The binder, a nanobody, covers a patch of trans-aconitate 2-methyltransferase made of strands, flanking helices and loops, where nonpolar side chains and exposed backbone lie among charged residues.

Target sequence: MPTTLKAAGPPPTTVGTMDYAAIYDPDTDVDRHYTRATGRRIRRWFRPGDRVLEFGCATGLMTALFAERDVRIHALERSPEYVARAQARALPQTTVHEGSILEWTPPGRFEHVVATNIVGELDDPGAFLVHCREHLAPGGLLHLTANNPRSLHRLVAREMGLLDDLGAVSERGARYASSPLLSAEDIETLARAAGLICLHRSGVVVKPLTNGQLAELPDAVIDGLDALTRELPGHGALNLFIFAAEDAR

Starting nanobody: QVQLAESGGGLVQAGGSLRLSCAASGRIDSFNFMGWFRQAPGKERDFVAGISISLGRTYYADSVKGRFTITRDNYKNTLYLQMDSLKPEDTAVYYCKGIRLNLDEGTVSHVWGQGTLVTVSS

Structure prediction before any mutation:
Amino acid sequence: MPTTLKAAGPPPTTVGTMDYAAIYDPDTDVDRHYTRATGRRIRRWFRPGDRVLEFGCATGLMTALFAERDVRIHALERSPEYVARAQARALPQTTVHEGSILEWTPPGRFEHVVATNIVGELDDPGAFLVHCREHLAPGGLLHLTANNPRSLHRLVAREMGLLDDLGAVSERGARYASSPLLSAEDIETLARAAGLICLHRSGVVVKPLTNGQLAELPDAVIDGLDALTRELPGHGALNLFIFAAEDAR
Amino acid sequence: QVQLAESGGGLVQAGGSLRLSCAASGRIDSFNFMGWFRQAPGKERDFVAGISISLGRTYYADSVKGRFTITRDNYKNTLYLQMDSLKPEDTAVYYCKGIRLNLDEGTVSHVWGQGTLVTVSS
Repeated sequence: MPTTLKAAGPPPTTVGTMDYAAIYDPDTDVDRHYTRATGRRIRRWFRPGDRVLEFGCATGLMTALFAERDVRIHALERSPEYVARAQARALPQTTVHEGSILEWTPPGRFEHVVATNIVGELDDPGAFLVHCREHLAPGGLLHLTANNPRSLHRLVAREMGLLDDLGAVSERGARYASSPLLSAEDIETLARAAGLICLHRSGVVVKPLTNGQLAELPDAVIDGLDALTRELPGHGALNLFIFAAEDAR
Repeated sequence: QVQLAESGGGLVQAGGSLRLSCAASGRIDSFNFMGWFRQAPGKERDFVAGISISLGRTYYADSVKGRFTITRDNYKNTLYLQMDSLKPEDTAVYYCKGIRLNLDEGTVSHVWGQGTLVTVSS
């Protein structure tokens, strides 16, 4: 039986036919490490009084990290159960909205727009990126993550004969109708067409092992694997992008 | 802090060419992005062309694609805008801009030049 290669990061919480809340708890899952590493990376850019728009907040684990900063947060989540759990956190200066990215209109413009592990699951990722750009305030940043087809564990799997090419959907992914992974170049090309300029790309958590094996490791080891992305910037479990709008702001 | 200074503006007839230069007081490879913006009298500044310095990708506004070319010279720490097939609507003050990320501090710096005037006569 081939080993299922799960992409790093939390499952998508966007529009679909399945409510992930019924089968996935982001507060206790091993993916919480990627969520925390990502959230800590993104919130470093926040300044007091900034407005933050988070697409796909799930139960608000990353949102809670953002709320430790003096910022005003609007978070969007489709799952009513996740919305209720995120709202129950009673985070300061935070409004959790129930809705889908296809139908919900953000209230104004934001110094930070956050789109974590969403773009690879959308039918029209280009349109979503235009939507993000349109809601950036002057000088605002789009922070975007996606699963990295060149993550270290996927390179290992290819050399083991478990994966035919790095963009391929695994046998398990095919059974669950998962989409092929977007490369960093694919994402940059889509963003460029949407009027976004890539200022920076980095990795989040070098993933040498499966999620099951990583779940057994102390937080300090996970922190070390995240720091290792400085040495292996193209081989993190996630790609993390910082974009600016190409307009005059 | 690196400073930017534009030059090369002037009066040119429609269909003509100009090359703008943006000289940096320090290394341009310290920027994540450098680009050109323009502002006609009474209008907002509009994006013209840019380079993601760290990634090596170029960007052009639709209105200038195929007519303008952005390049850089890291040795001279200078950004260039070659403007060909100029039209009267290209008349504006042209500004050079740099964006620098400080990843350790999580800060963004925006650096502007003082501008150079381009006038395209019909």

Residues are numbered sequentially along each chain, not by an antibody scheme. All structures and outcomes here are computed, and none has been tested experimentally. Each mutant is compared with the parent sequence, the best design so far.

## Mutant 1

The binder's Asn102, in CDR3, only grazes target Trp45. What does p.Asn102Phe do?

Result: The prediction hardly moves, and the parent sequence stays. The new ring also just brushes Trp45, so it probably has little surface to bury.

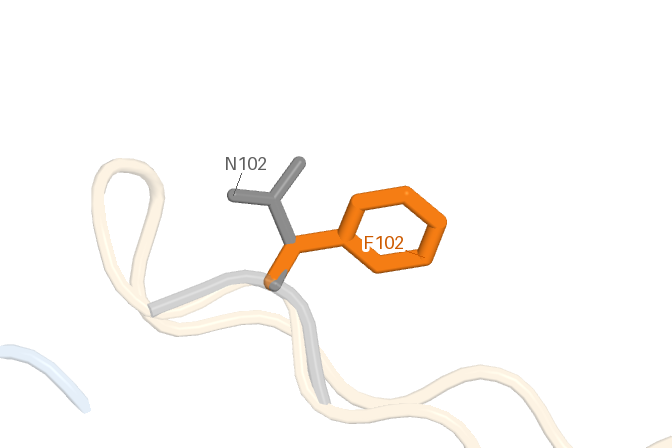
Close-up of p.Asn102Phe, with the old side chain gray and the new one orange; target residues, blue in these views, are too distant to appear here. Only one of the repeated predictions is pictured each time, with dashes for its possible hydrogen bonds; the discussion ignores those that don't recur across predictions.

## Mutant 2

CDR3 Leu101 rests against target Trp45 and Leu199. How does p.Leu101Asp fare?

Result: It is far less likely to bind, by the model, which finds no reliable placement for it. Burying a carboxylate between nonpolar side chains would strip away its water without supplying a partner, a likely cause.

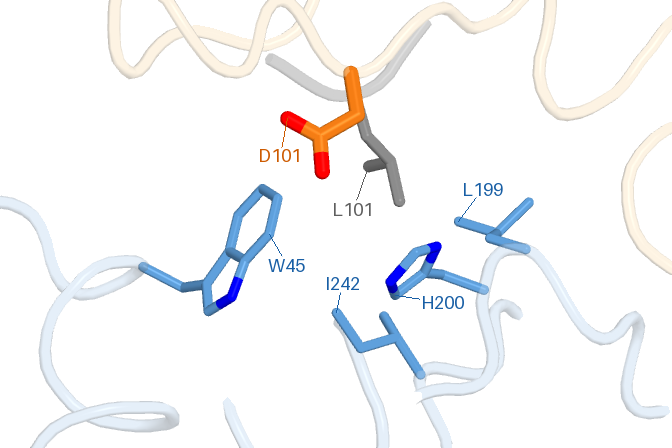
p.Leu101Asp overlaid on the parent's pose, with target Trp45, Leu199, His200 and Ile242.

## Mutant 3

CDR3 Thr107 lightly touches target Trp45 and Arg47. Does p.Thr107Met change anything?

Result: Predicted binding is about the same, and the substitution is dropped. Methionine, though longer, makes the same glancing contacts.

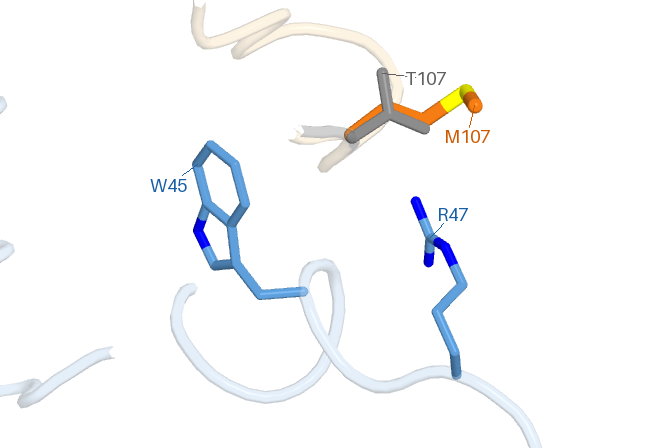
p.Thr107Met beside target Trp45 and Arg47.

## Mutant 4

CDR2 Tyr59 lies against target Arg192 and Ile197 and hydrogen-bonds to the backbone of Cys198. What follows from p.Tyr59Trp?

Result: The two come out level in the prediction, so tyrosine stays. Tryptophan keeps both packing contacts but lacks the hydrogen bond. Binder Ser52 also loses its bond to Cys198, and binder Val108 leaves Trp45. The larger ring may make up for these losses.

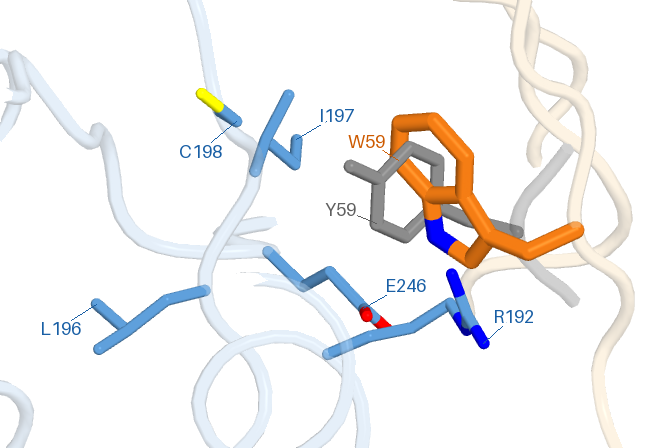
p.Tyr59Trp with target Arg192, Ile197 and Cys198.

## Mutant 5

CDR2 Thr58 has only marginal contact with target Arg192. What is expected of p.Thr58Leu?

Result: It is expected to help, and joins the parent sequence. Leucine touches Arg192 just as faintly, so the contacts do not explain the gain.

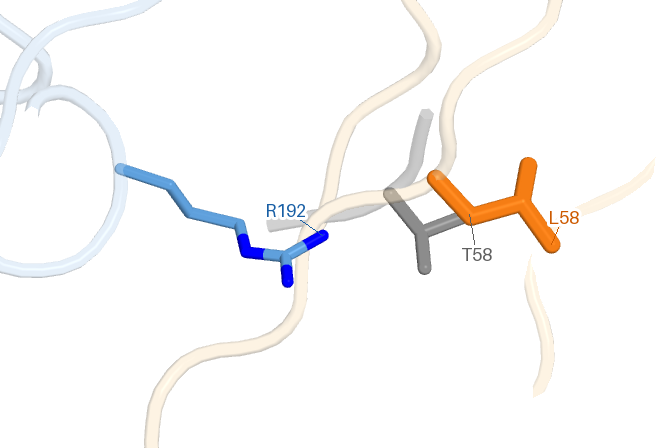
p.Thr58Leu near target Arg192.

## Mutant 6

CDR3 Val108 nestles against target Trp45 and Leu141. How does the model treat p.Val108Glu?

Result: The mutant falls far behind in the prediction, with no dependable binding arrangement. Glutamate may hold its negative charge against this nonpolar patch, unable to reach a polar partner.

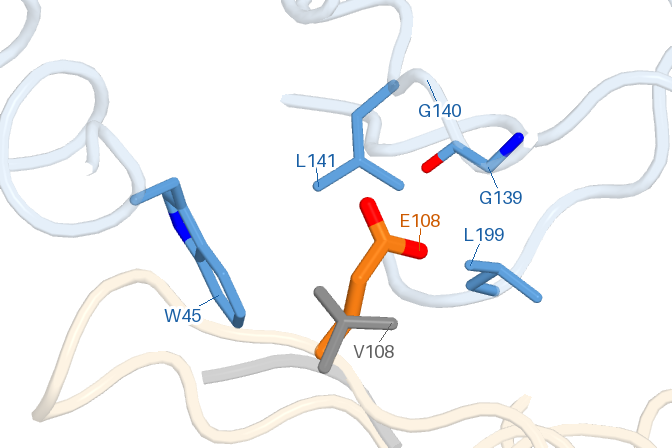
p.Val108Glu overlaid on the parent's pose, with target Trp45, Leu141 and Leu199.

## Mutant 7

CDR3 Asp104 makes a backbone hydrogen bond to target Arg44. What comes of p.Asp104Glu?

Result: The mutant is predicted to bind more tightly and becomes the parent sequence. The charge and the backbone bond are unchanged, leaving the benefit of the longer side chain unexplained.

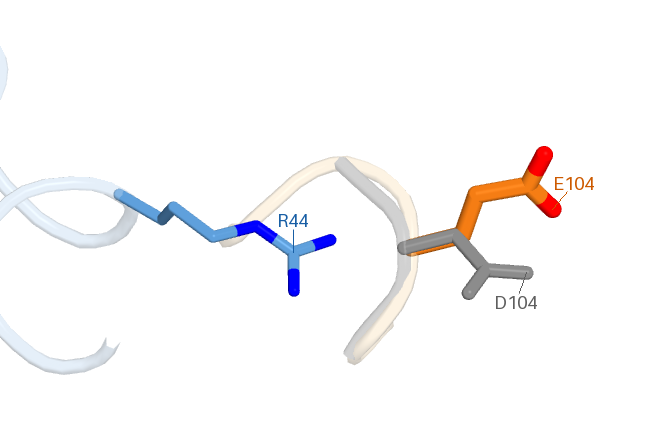
p.Asp104Glu next to target Arg44.

## Mutant 8

CDR2 Ser52 hydrogen-bonds to the backbone of target Cys198. What happens with p.Ser52Ile?

Result: Predicted binding is much weaker. Isoleucine meets Ile197 but has no hydroxyl for the bond. Binder Tyr59 loses its hold on both Ile197 and Cys198, and Val108 slips off Trp45. The branched side chain probably crowds its neighbours out of place.

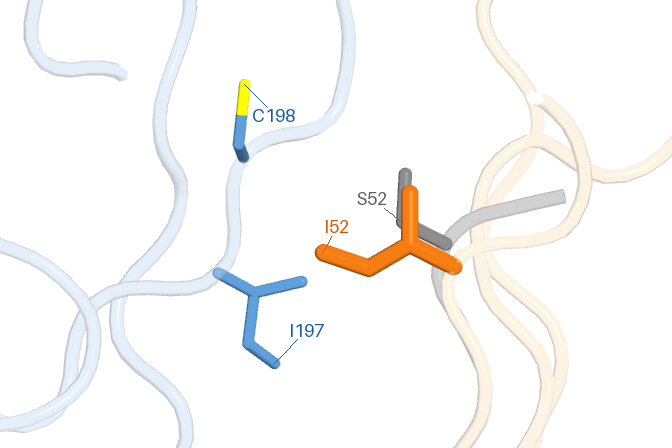
p.Ser52Ile with target Ile197 and Cys198.

## Mutant 9

CDR3 His110 skims target Gly139. Does p.His110Tyr make a difference?

Result: The model finds it about as likely to bind, and histidine stays. Tyrosine settles against Gly139 and hydrogen-bonds to its backbone, but such a bond may merely replace one with water.

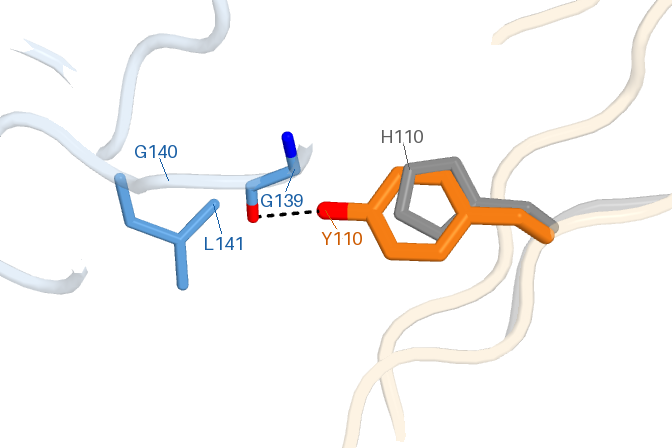
p.His110Tyr with target Gly139, Gly140 and Leu141.

## Mutant 10

Binder Tyr59 still contacts target Arg192, Ile197 and the Cys198 backbone. What if p.Tyr59Phe removes its hydroxyl?

Result: This comes out behind in the prediction. Phenylalanine keeps only Arg192, and new contacts elsewhere (binder Phe37, Leu55 and His110 with target Glu246, Glu188 and Gly139, respectively) do not compensate. Tryptophan gave up the hydrogen bond without penalty, so losing Ile197 as well may be what matters.

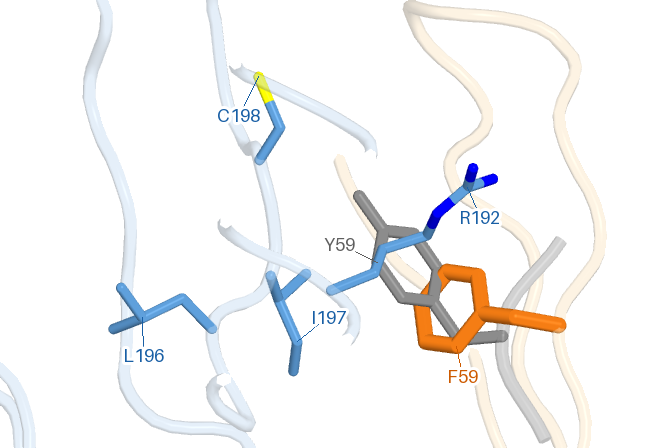
p.Tyr59Phe with target Arg192, Ile197 and Cys198.

## Mutant 11

Binder Ser52 remains bonded to the backbone of target Cys198. How does the flexible, unbranched side chain of p.Ser52Met fare?

Result: It is expected to hurt. Methionine stretches along target Cys198 to Arg201, and some contacts form elsewhere, but the hydrogen bond goes. Binder Leu55 leaves Cys198 and, as with isoleucine, Tyr59 leaves Ile197. Bulk here seems to disturb CDR2, with flexibility perhaps softening the cost.

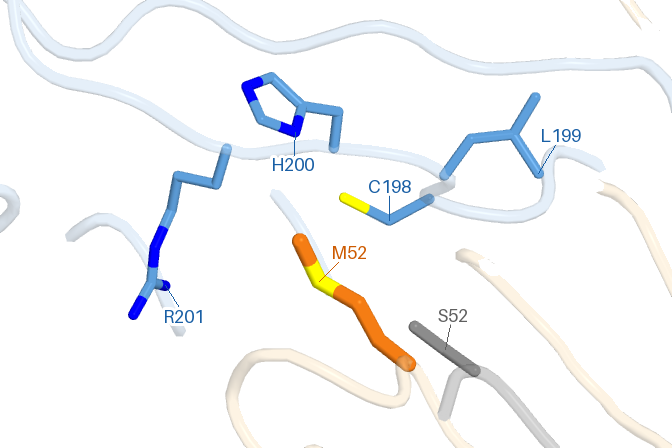
p.Ser52Met with target Cys198, Leu199, His200 and Arg201.

## Mutant 12

In CDR2, Ser54 hydrogen-bonds to the backbone of target Leu199, while Arg57 forms a salt bridge with target Glu188 and sits near the like-charged Arg192. What is the net effect of p.Ser54Asp/p.Arg57Thr?

Result: The pair comes out ahead in the prediction, and both substitutions enter the parent sequence. Asp54 has no lasting target contact, Thr57 leans on Arg192, and binder Glu104 loses its bond to Arg44. Relief of repulsion from Arg192 may outweigh the lost bonds and salt bridge, but neither substitution can be credited alone.

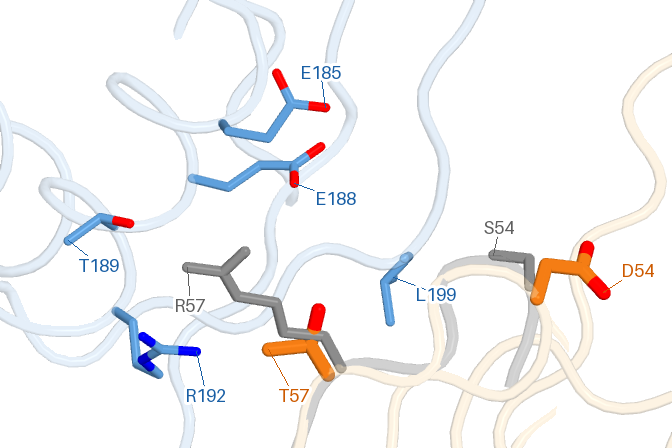
p.Ser54Asp/p.Arg57Thr with target Glu188, Arg192 and Leu199.

## Mutant 13

In this parent sequence, binder Val108 touches target Trp45. What does a positive charge, p.Val108Arg, do?

Result: Predicted binding is essentially unchanged, so valine stays. Arginine trades Trp45 for a hydrogen bond to the Gly139 backbone. Binder Lys97 gains a bond to the Ala248 backbone, while Asn32 loses its bond to Leu199. Unlike glutamate, arginine may be long enough to carry its charge clear of the nonpolar patch.

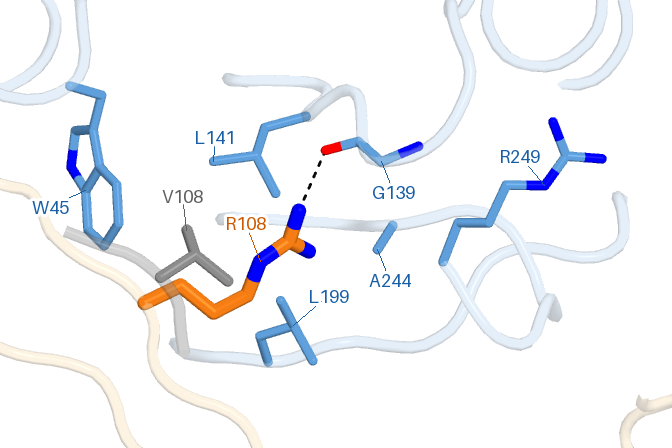
p.Val108Arg with target Trp45, Gly139 and Leu141.

## Mutant 14

CDR1 Phe33 covers target Ile197 and Leu199. What is the effect of p.Phe33Leu?

Result: The mutant is far less likely to bind, by the model. Leucine reaches only Ile197, and binder Ser52 loses its bond to Cys198, although Phe47 and Leu101 pick up target Ile197 and His200, respectively. The broad ring is probably needed to span both nonpolar residues.

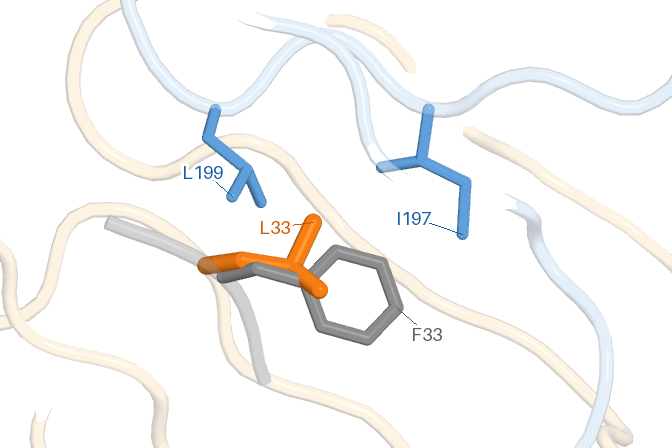
p.Phe33Leu with target Ile197 and Leu199.

## Mutant 15

CDR1 Ser30 has no persistent contact with the target. Does p.Ser30Asp matter?

Result: It is expected neither to help nor to hurt, and is not kept. Aspartate also stays clear of the target, presumably in solvent.

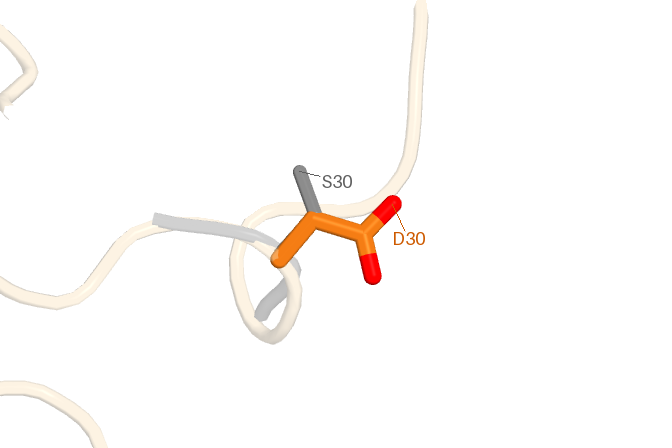
p.Ser30Asp, with no target residue near enough to be drawn.

## What this target wants

The best design is mutant 12, carrying p.Ser54Asp/p.Arg57Thr/p.Thr58Leu/p.Asp104Glu. It comes out far ahead of the starting nanobody in the prediction, with a confidently modelled interface.

Final sequence: QVQLAESGGGLVQAGGSLRLSCAASGRIDSFNFMGWFRQAPGKERDFVAGISIDLGTLYYADSVKGRFTITRDNYKNTLYLQMDSLKPEDTAVYYCKGIRLNLEEGTVSHVWGQGTLVTVSS

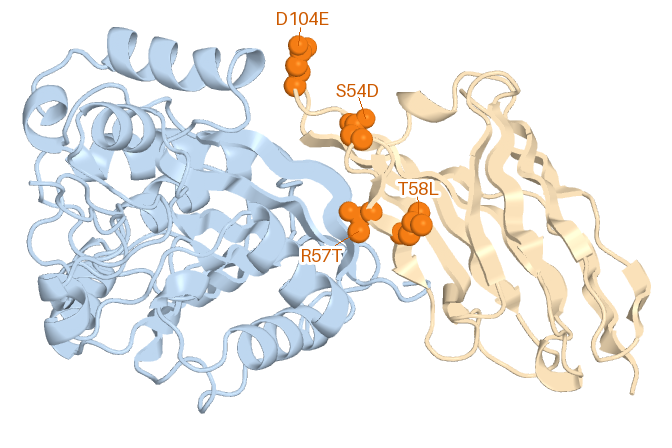
The final complex, with the target pale blue, the binder pale orange and the side chains that differ from the start as orange spheres.

The predictions favor nonpolar cover for target Trp45, Ile197 and Leu199, supplied by an aromatic ring at binder position 33 and leucine at 101. Along the target's Cys198 backbone, they favor a small hydrogen-bonding serine at binder position 52, with tyrosine or tryptophan at 59 reaching both Arg192 and Ile197. They also prefer Leu58 and Glu104, for unclear reasons, and Asp54 with Thr57 as a pair.

By the model, the changes to avoid in the binder are acidic side chains at 101 or 108, bulk at 52, leucine at 33 and phenylalanine at 59. The substitutions tried at peripheral positions 30, 102, 107 and 110 make little predicted difference, even when they add a contact.